Researcher: The target is a polyketide cyclase from Nitrososphaerota: MILIDITIIHIKMVKFQFTKIIDVDRDLIFEISTDYKNFTKVLPKYFKNLEIVESNDNKTIIKETVNFLNRTDTILTEHIIIKPDQHIITMLDGPAKDSCFDEIYEKNGSNTKIVINVNFILHGKLKIIGFFAKKKIQMHMEQVMNEFVSYAKSNKTN

The starting design is a 78-residue minibinder: ELKIFDKLMRAIDRVAKEVKKAKKNGGGITPELREAIAEMRPVLAEAKAEMAADPDAEPEDQRNVDEYEFHLDLLEAQ

Co-folded model of the target and the binder:
Amino acid sequence: MILIDITIIHIKMVKFQFTKIIDVDRDLIFEISTDYKNFTKVLPKYFKNLEIVESNDNKTIIKETVNFLNRTDTILTEHIIIKPDQHIITMLDGPAKDSCFDEIYEKNGSNTKIVINVNFILHGKLKIIGFFAKKKIQMHMEQVMNEFVSYAKSNKTN
Amino acid sequence: ELKIFDKLMRAIDRVAKEVKKAKKNGGGITPELREAIAEMRPVLAEAKAEMAADPDAEPEDQRNVDEYEFHLDLLEAQ
């Protein structure tokens, strides 16, 4: 009994930063990327359902059913929006509880430079995926951002 | 390239599921848990080989797999 339980004690932090330049105005992409009520329309592959649990001036607690890392899970997230250029996402429960994605949207001429700081928390036996998770997380977030860009360009012509 | 990530996640989930069931049934190892562990081992060997071939891998990455294998050995010894 005791030996079965010892594998859940340890944590692994996967901490990294990546940068993406996109050809959309900073204010537009920030607006689209923080418009939670529209995510199931803009990102149907990734956001299956969103339920706002609590919301105030700059903080929203959302119960999300999301496809992330080839899994569909329902998790609670905290979203802090600091206008005009920062969005901080914290996972409040689930297998990656306490993970944080700090997204910074910088003006880059008529384009945007997005800098994402990732602190991804892997609990217990999941720490063995840490080496592989970095590439998978970055690929996922780039795919999500590409969908936001496509949406922005489609609506720009309207 | 990311196939090993998916294989690892599935194998981890299966072992976790069978550990939970074994705890409910008195805490001893079950045939299903033994099978899950046996299926996990070639996946871990593949992960170590991929790490050994990747210049970005760090010693900690191999140690994490070795530690997990040690815990699997402990589970099988119950």
């Amino acid at each position: 009994m005791i030996l079965i339980d010892i594998t859940i004690i340890h944590i692994k932090m996967v901490k990294f930063q990546f940068t993406k330049i996109i050809d959309v105005d900073r204010d537009l992409i920030f607006e689209i990327s923080t418009d939670y009520k529209n995510f199931t329309k803009v990102l149907p592959k990734y956001f299956k359902n969103l339920e706002i649990v609590e919301s105030n001036d700059n903080k929203t607690i959302i119960k999300e059913t999301v496809n992330f890392l080839n899994r569909t899970d329902t998790i609670l997230t905290e979203h802090i929006i600091i206008k005009p250029d920062q969005h901080i996402i914290t996972m409040l429960d689930g297998p990656a509880k306490d993970s944080c994605f700090d997204e910074i949207y910088e003006k880059n001429g008529s384009n945007t430079k997005i800098v994402i700081n990732v602190n991804f928390i892997l609990h217990g036996k999941l720490k063995i995926i840490g080496f592989f998770a970095k590439k998978k997380i970055q690929m996922h977030m780039e795919q999500v951002m590409n969908e936001f860009v496509s949406y922005a360009k489609s609506n720009k012509t309207n | 390239e990311l196939k090993i990530f998916d294989k690892l996640m599935r194998a981890i989930d299966r072992v976790a599921k069978e550990v939970k069931k074994a705890k409910k049934n008195g805490g001893g190892i079950t045939p299903e848990l033994r099978e899950a562990i046996a299926e996990m081992r070639p996946v871990l060997a593949e992960a170590k080989a991929e790490m050994a071939a990747d210049p970005d891998a760090e010693p900690e990455d191999q140690r994490n797999v070795d530690e997990y294998e040690f815990h699997l050995d402990l589970l099988e010894a119950q």

How does it sit?

Modeller: Its three helices gather around target I128, I129, F131 and F132, with salt bridges nearby and further contacts near the target's N-terminus. All structures and binding effects here are computed and would need experiments to confirm them. Substitutions are in the binder, and each mutant is compared with the baseline, the best design so far.

Researcher: Can you tell me whether D13→R/K23→L damages the interface? D13 pairs with target R71, and K23 with target D5 while touching I4.

Modeller: Yes, predicted binding suffers greatly. No reliable pose emerges, but losing both charge pairs is a plausible cause.

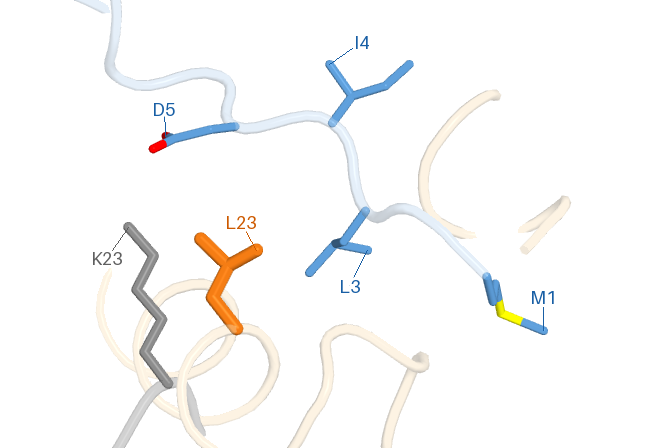
K23→L beside target M1, L3, I4 and D5, with the old side chain gray, the new orange and target residues blue. In every panel, a dashed line is a polar contact in that particular model; the description keeps to bonds found in a majority of the models.

Researcher: L44 grazes target I128, and A57 rests on target F131. True or false: L44→Y/A57→T would boost affinity.

Modeller: False; predicted affinity falls sharply. The placement is uncertain, so crowding by the larger tyrosine is only a guess.

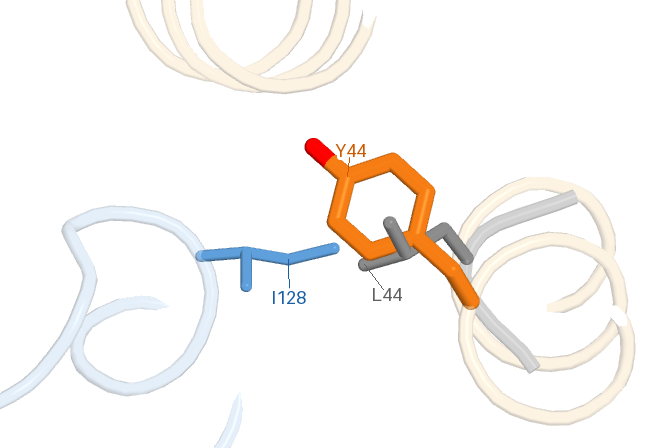
L44→Y beside target I128.

Researcher: F5 nestles among target L69, I129, F132, A133 and K136; D6 bonds with target N70 and K136; A57 meets target F131. Which binds more tightly, F5→M/D6→L/A57→I or the baseline?

Modeller: The baseline, by a wide predicted margin. The mutant has no dependable pose, perhaps because it gives up both an aromatic anchor and neighbouring polar bonds.

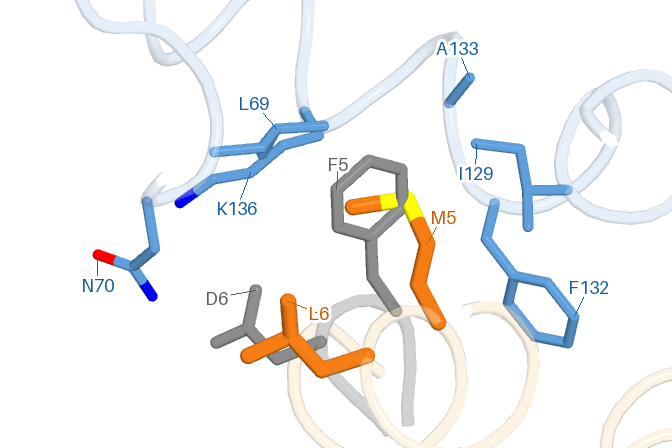
F5→M/D6→L among target L69, N70, I129, F132 and K136.

Researcher: Could K3→E/Y68→L strengthen binding? K3 has no steady partner, and Y68 lies against target I128.

Modeller: No, it is predicted to weaken binding. Leucine may cover that surface less well, though there is no trustworthy pose to check.

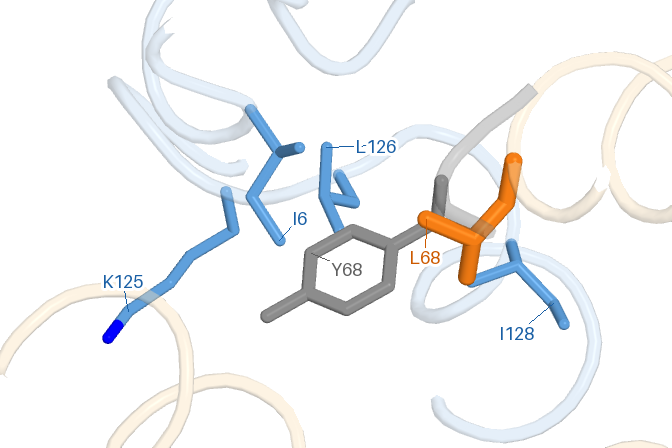
Y68→L near target I6, K125, L126 and I128.

Researcher: Is binding impaired by I12→V/G27→L? I12 touches target K125 and I128, while G27 skims target M1 and I4.

Modeller: No, predicted binding is preserved, and the baseline stays. V12 meets target L126 and L27 brushes target L3, while binder L8 and M9 lose some packing. Valine may retain enough hydrophobic character here.

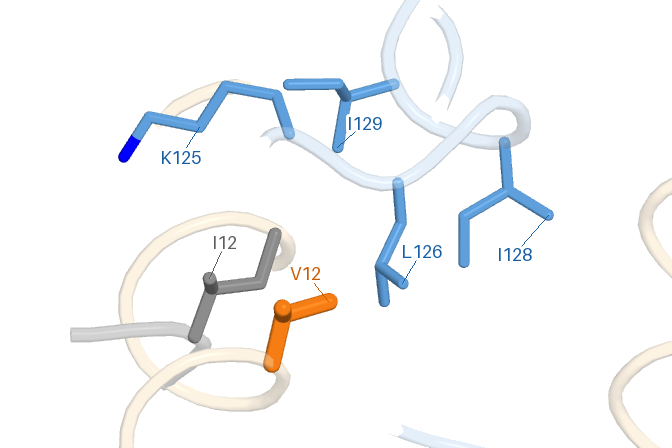
I12→V near target K125, L126, I128 and I129.

Researcher: Does K23→R/D56→P damage the interface? K23 contacts target I4 and D5, and D56 just reaches target F131.

Modeller: Yes, modelled binding suffers. Proline could constrain the binder's loop, but without a clear pose neither substitution can be blamed.

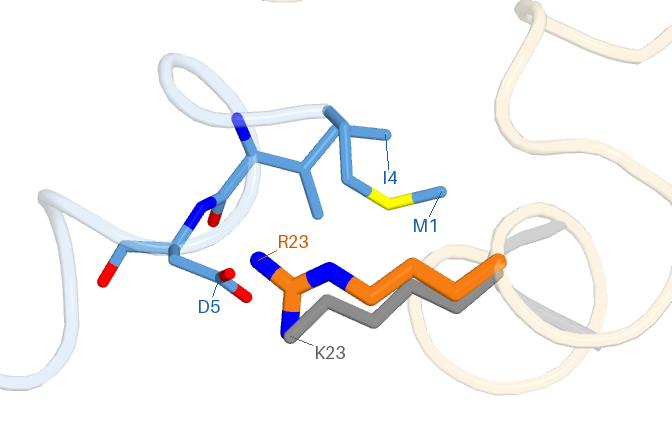
K23→R overlaid on the earlier pose, near target M1, I4 and D5.

Researcher: True or false: F5→S/D61→M would boost affinity. F5 sits between target L69 and the helix bearing F132, and D61 touches target F131.

Modeller: False; predicted affinity drops. The pose is unresolved, though small, polar serine seems a poor filler for that hydrophobic site.

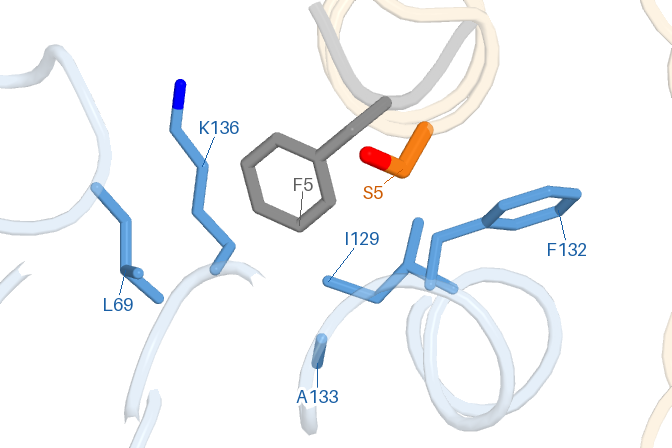
F5→S overlaid on the earlier pose, among target L69, I129, F132, A133 and K136.

Researcher: K23 pairs with target D5, and E67 with target K127. Which binds more tightly, K23→R/E67→K or the baseline?

Modeller: Neither; the predictions look equivalent, so the baseline stands. R23 keeps the salt bridge and hydrogen-bonds to target L3's backbone, while K67 has no steady partner. The gain may offset the loss, or both may matter little.

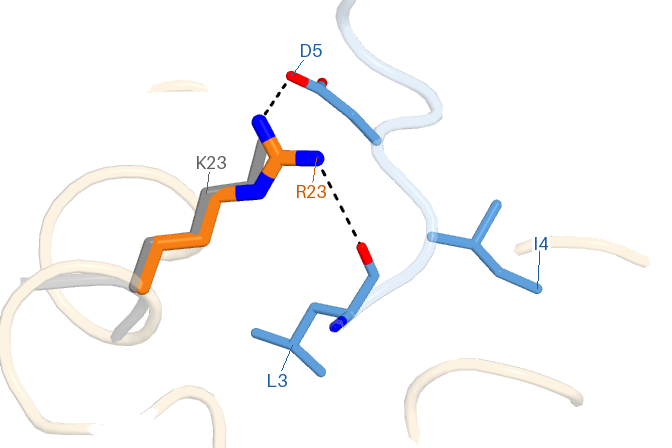
K23→R near target L3, I4 and D5, with the old binder overlaid on the new pose.

Researcher: Could D6→Y/E50→L strengthen binding? D6 bonds with target N70 and K136, and E50 leans on target F132.

Modeller: No, predicted binding is much weaker, with no convincing pose. Both mutants replacing D6 fare badly, hinting that its small carboxylate suits this spot, though neither isolates it.

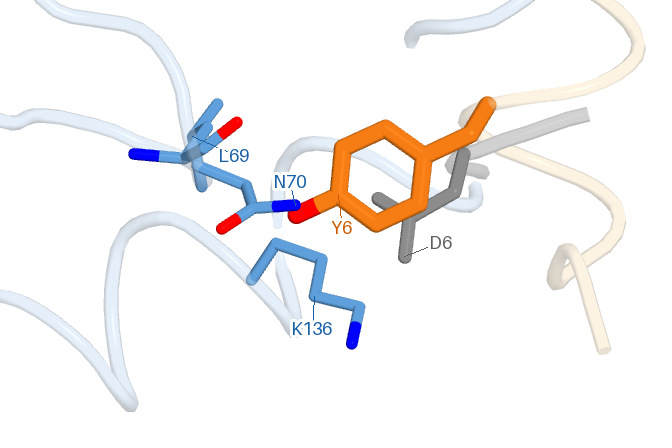
D6→Y beside target L69, N70 and K136.

Researcher: Is binding impaired by V15→L/H71→Y? V15 has no steady target contact, and H71 touches target I6.

Modeller: Not at all; predicted binding is enhanced, and this becomes the baseline. Y71 keeps target I6 and reaches K125, while binder L74 also meets target I6. The larger ring may extend the interface, although L15, still without a partner, could help indirectly.

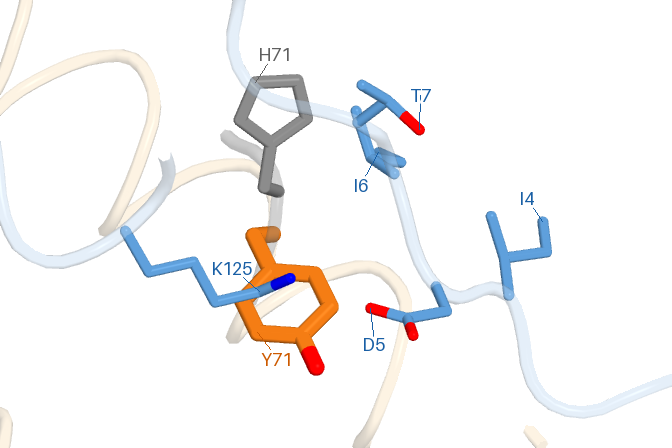
H71→Y near target I4, I6 and K125.

Researcher: Would D54→N/D56→E damage the interface? In this binder loop, D54 rests on target F131 and D56 grazes it.

Modeller: No, it is predicted to benefit binding, and both substitutions carry forward. The contacts are essentially unchanged and do not explain the gain.

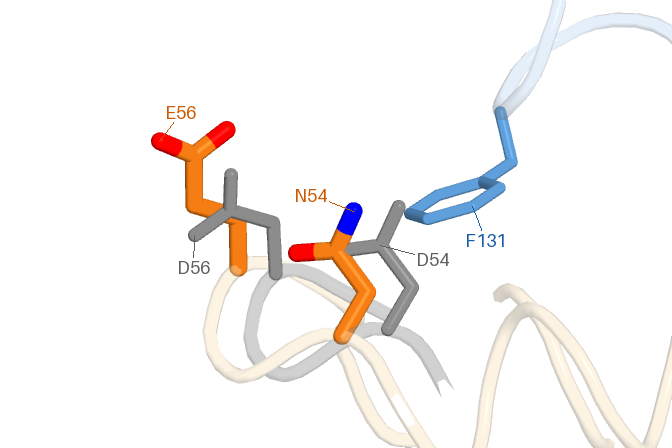
D54→N/D56→E beside target F131.

Researcher: L2 touches target K135, K136 and M139; Y68 meets target K125 and I128; Q78 contacts target L3 and I4, hydrogen-bonding to the latter's backbone. True or false: L2→E/Y68→H/Q78→M would boost affinity.

Modeller: False; predicted affinity drops steeply. H68 keeps its partners, but E2 loses target K135, M78 disengages, and binder G27 loses a backbone bond to target L3. Charge beside target M139 and a looser hold on the target's N-terminus may both contribute.

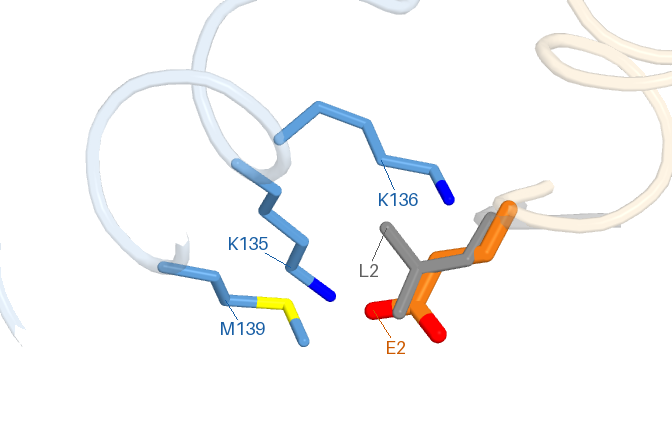
L2→E beside target K135, K136 and M139.

Researcher: Binder I4 touches target F132; L8 meets target I128, I129 and F132; D61 contacts target F131 and pairs with K12. Which binds more tightly, I4→V/L8→M/D61→N or the baseline?

Modeller: The baseline is predicted to, by far. The new residues keep their hydrophobic partners, but neutral N61 loses the salt bridge, and binder L2, F5 and Q78 shed contacts. Lost charge pairing and altered fit could both matter.

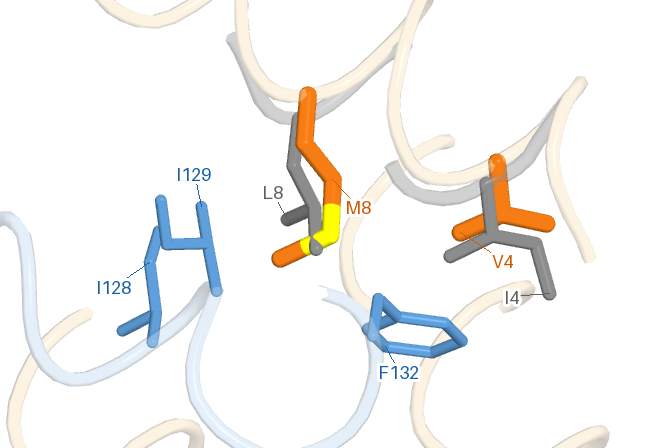
L8→M/I4→V against target I128, I129 and F132.

Researcher: Could G27→N/E60→K strengthen binding? G27 bonds backbone to backbone with target L3, and E60 pairs with target K12.

Modeller: No, it greatly reduces predicted binding. N27 loses that bond, and K60 puts a positive charge near target K12, probably turning attraction into repulsion.

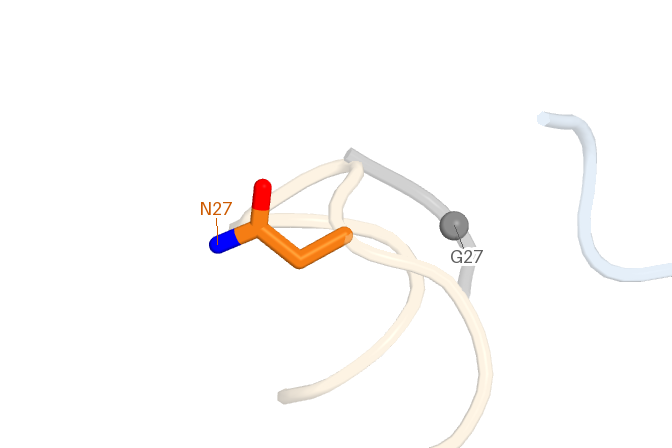
G27→N, with the old binder overlaid on the new pose and no target residue close enough to draw.

Researcher: Is binding impaired by A57→V/N64→V/Q78→Y? A57 touches target F131, N64 target K127, and Q78 target L3 and I4.

Modeller: Yes, predicted binding is severely impaired. V57 keeps its partner, V64 adds target I128, and Y78 shifts to target I2 and L3, bonding to I2's backbone. Binder G27 loses its backbone bond, but with packing gained elsewhere, the contacts hardly explain so large a drop.

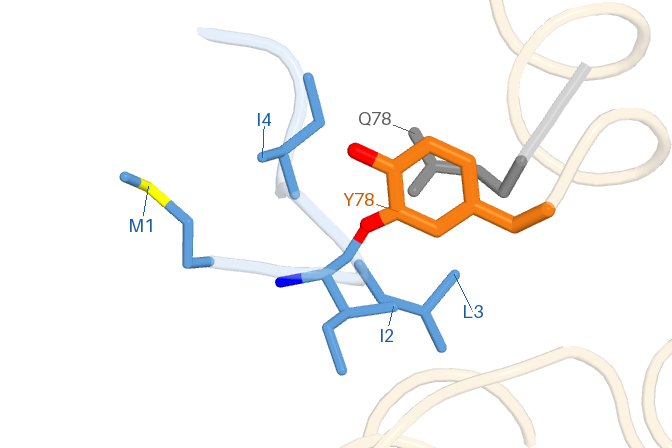
Q78→Y near target M1, I2, L3 and I4.

Researcher: Does E1→D/I4→M/V19→E damage the interface? E1 pairs with target K135, binder I4 touches target F132, and V19 grazes target L3.

Modeller: No, predicted binding benefits, making this the baseline. D1 loses its salt bridge, M4 stays on target F132, and E19 pairs with target K125. That pair may help outweigh the losses, which include the hydrogen bonds from binder G27 and Q78, but no substitution is tested alone.

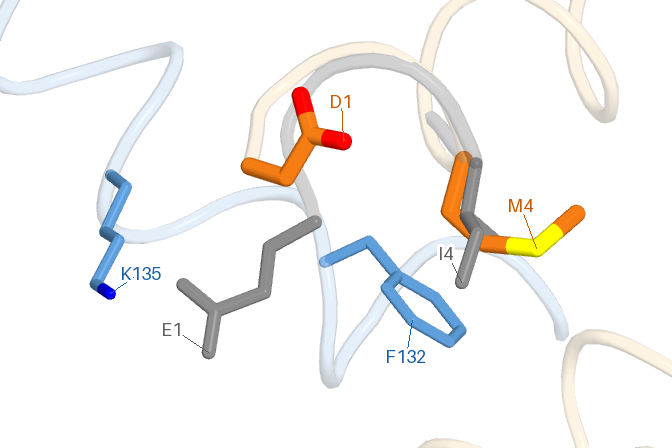
I4→M/E1→D near target F132 and K135.

Researcher: True or false: M51→L/N64→D would boost affinity. M51 lies against target F131 and F132, and N64 against target K127.

Modeller: False; predicted affinity stays level, so neither is kept. L51 retains both rings, and D64 adds a salt bridge to target K12 and contact with I128, which binder V65 loses. Binder E60 and D61 already pair with that lysine, so another acid may add little.

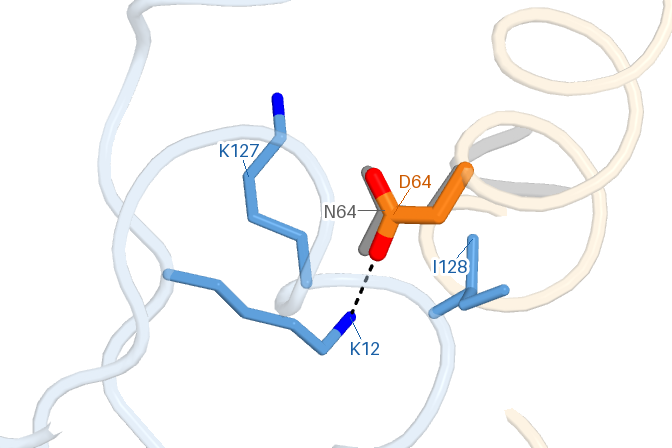
N64→D near target K12, K127 and I128.

Researcher: Which design is best overall?

Modeller: The one carrying E1→D/I4→M/V15→L/V19→E/D54→N/D56→E/H71→Y, which has a confidently modelled interface and is predicted to bind far better than the start: DLKMFDKLMRAIDRLAKEEKKAKKNGGGITPELREAIAEMRPVLAEAKAEMAANPEAEPEDQRNVDEYEFYLDLLEAQ

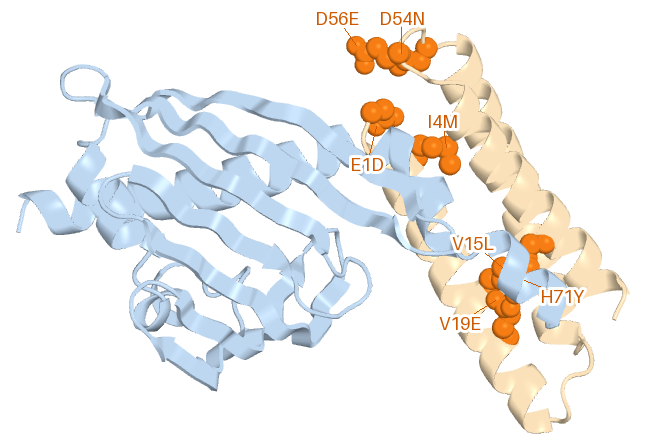
The final complex, with the target pale blue, the binder pale orange and side chains that differ from the start as orange spheres.

Researcher: What does this target want from a binder?

Modeller: The predictions favor hydrophobic cover over the target helix from L126 to M139. Binder F5 supplies an aromatic anchor, supported by nonpolar L2, M4, L8, M9, I12 and M51, small A57 and aromatic Y68. Tyrosine at 71 reaches both target K125 and the N-terminal segment.

Around that patch, they favor acids facing the target's positive residues: binder D6 to target K136, D13 to R71, E19 to K125, and E60 and D61 to K12. Binder E67's salt bridge looks more dispensable.

They disfavor mutants that remove the ring at binder position 5, put charge at 2, enlarge 57, replace the tyrosine at 68, or give up the acids at 6, 13, 60 or 61. Those substitutions all come in combinations, so each preference is an inference, and extra contacts alone do not guarantee better predicted binding.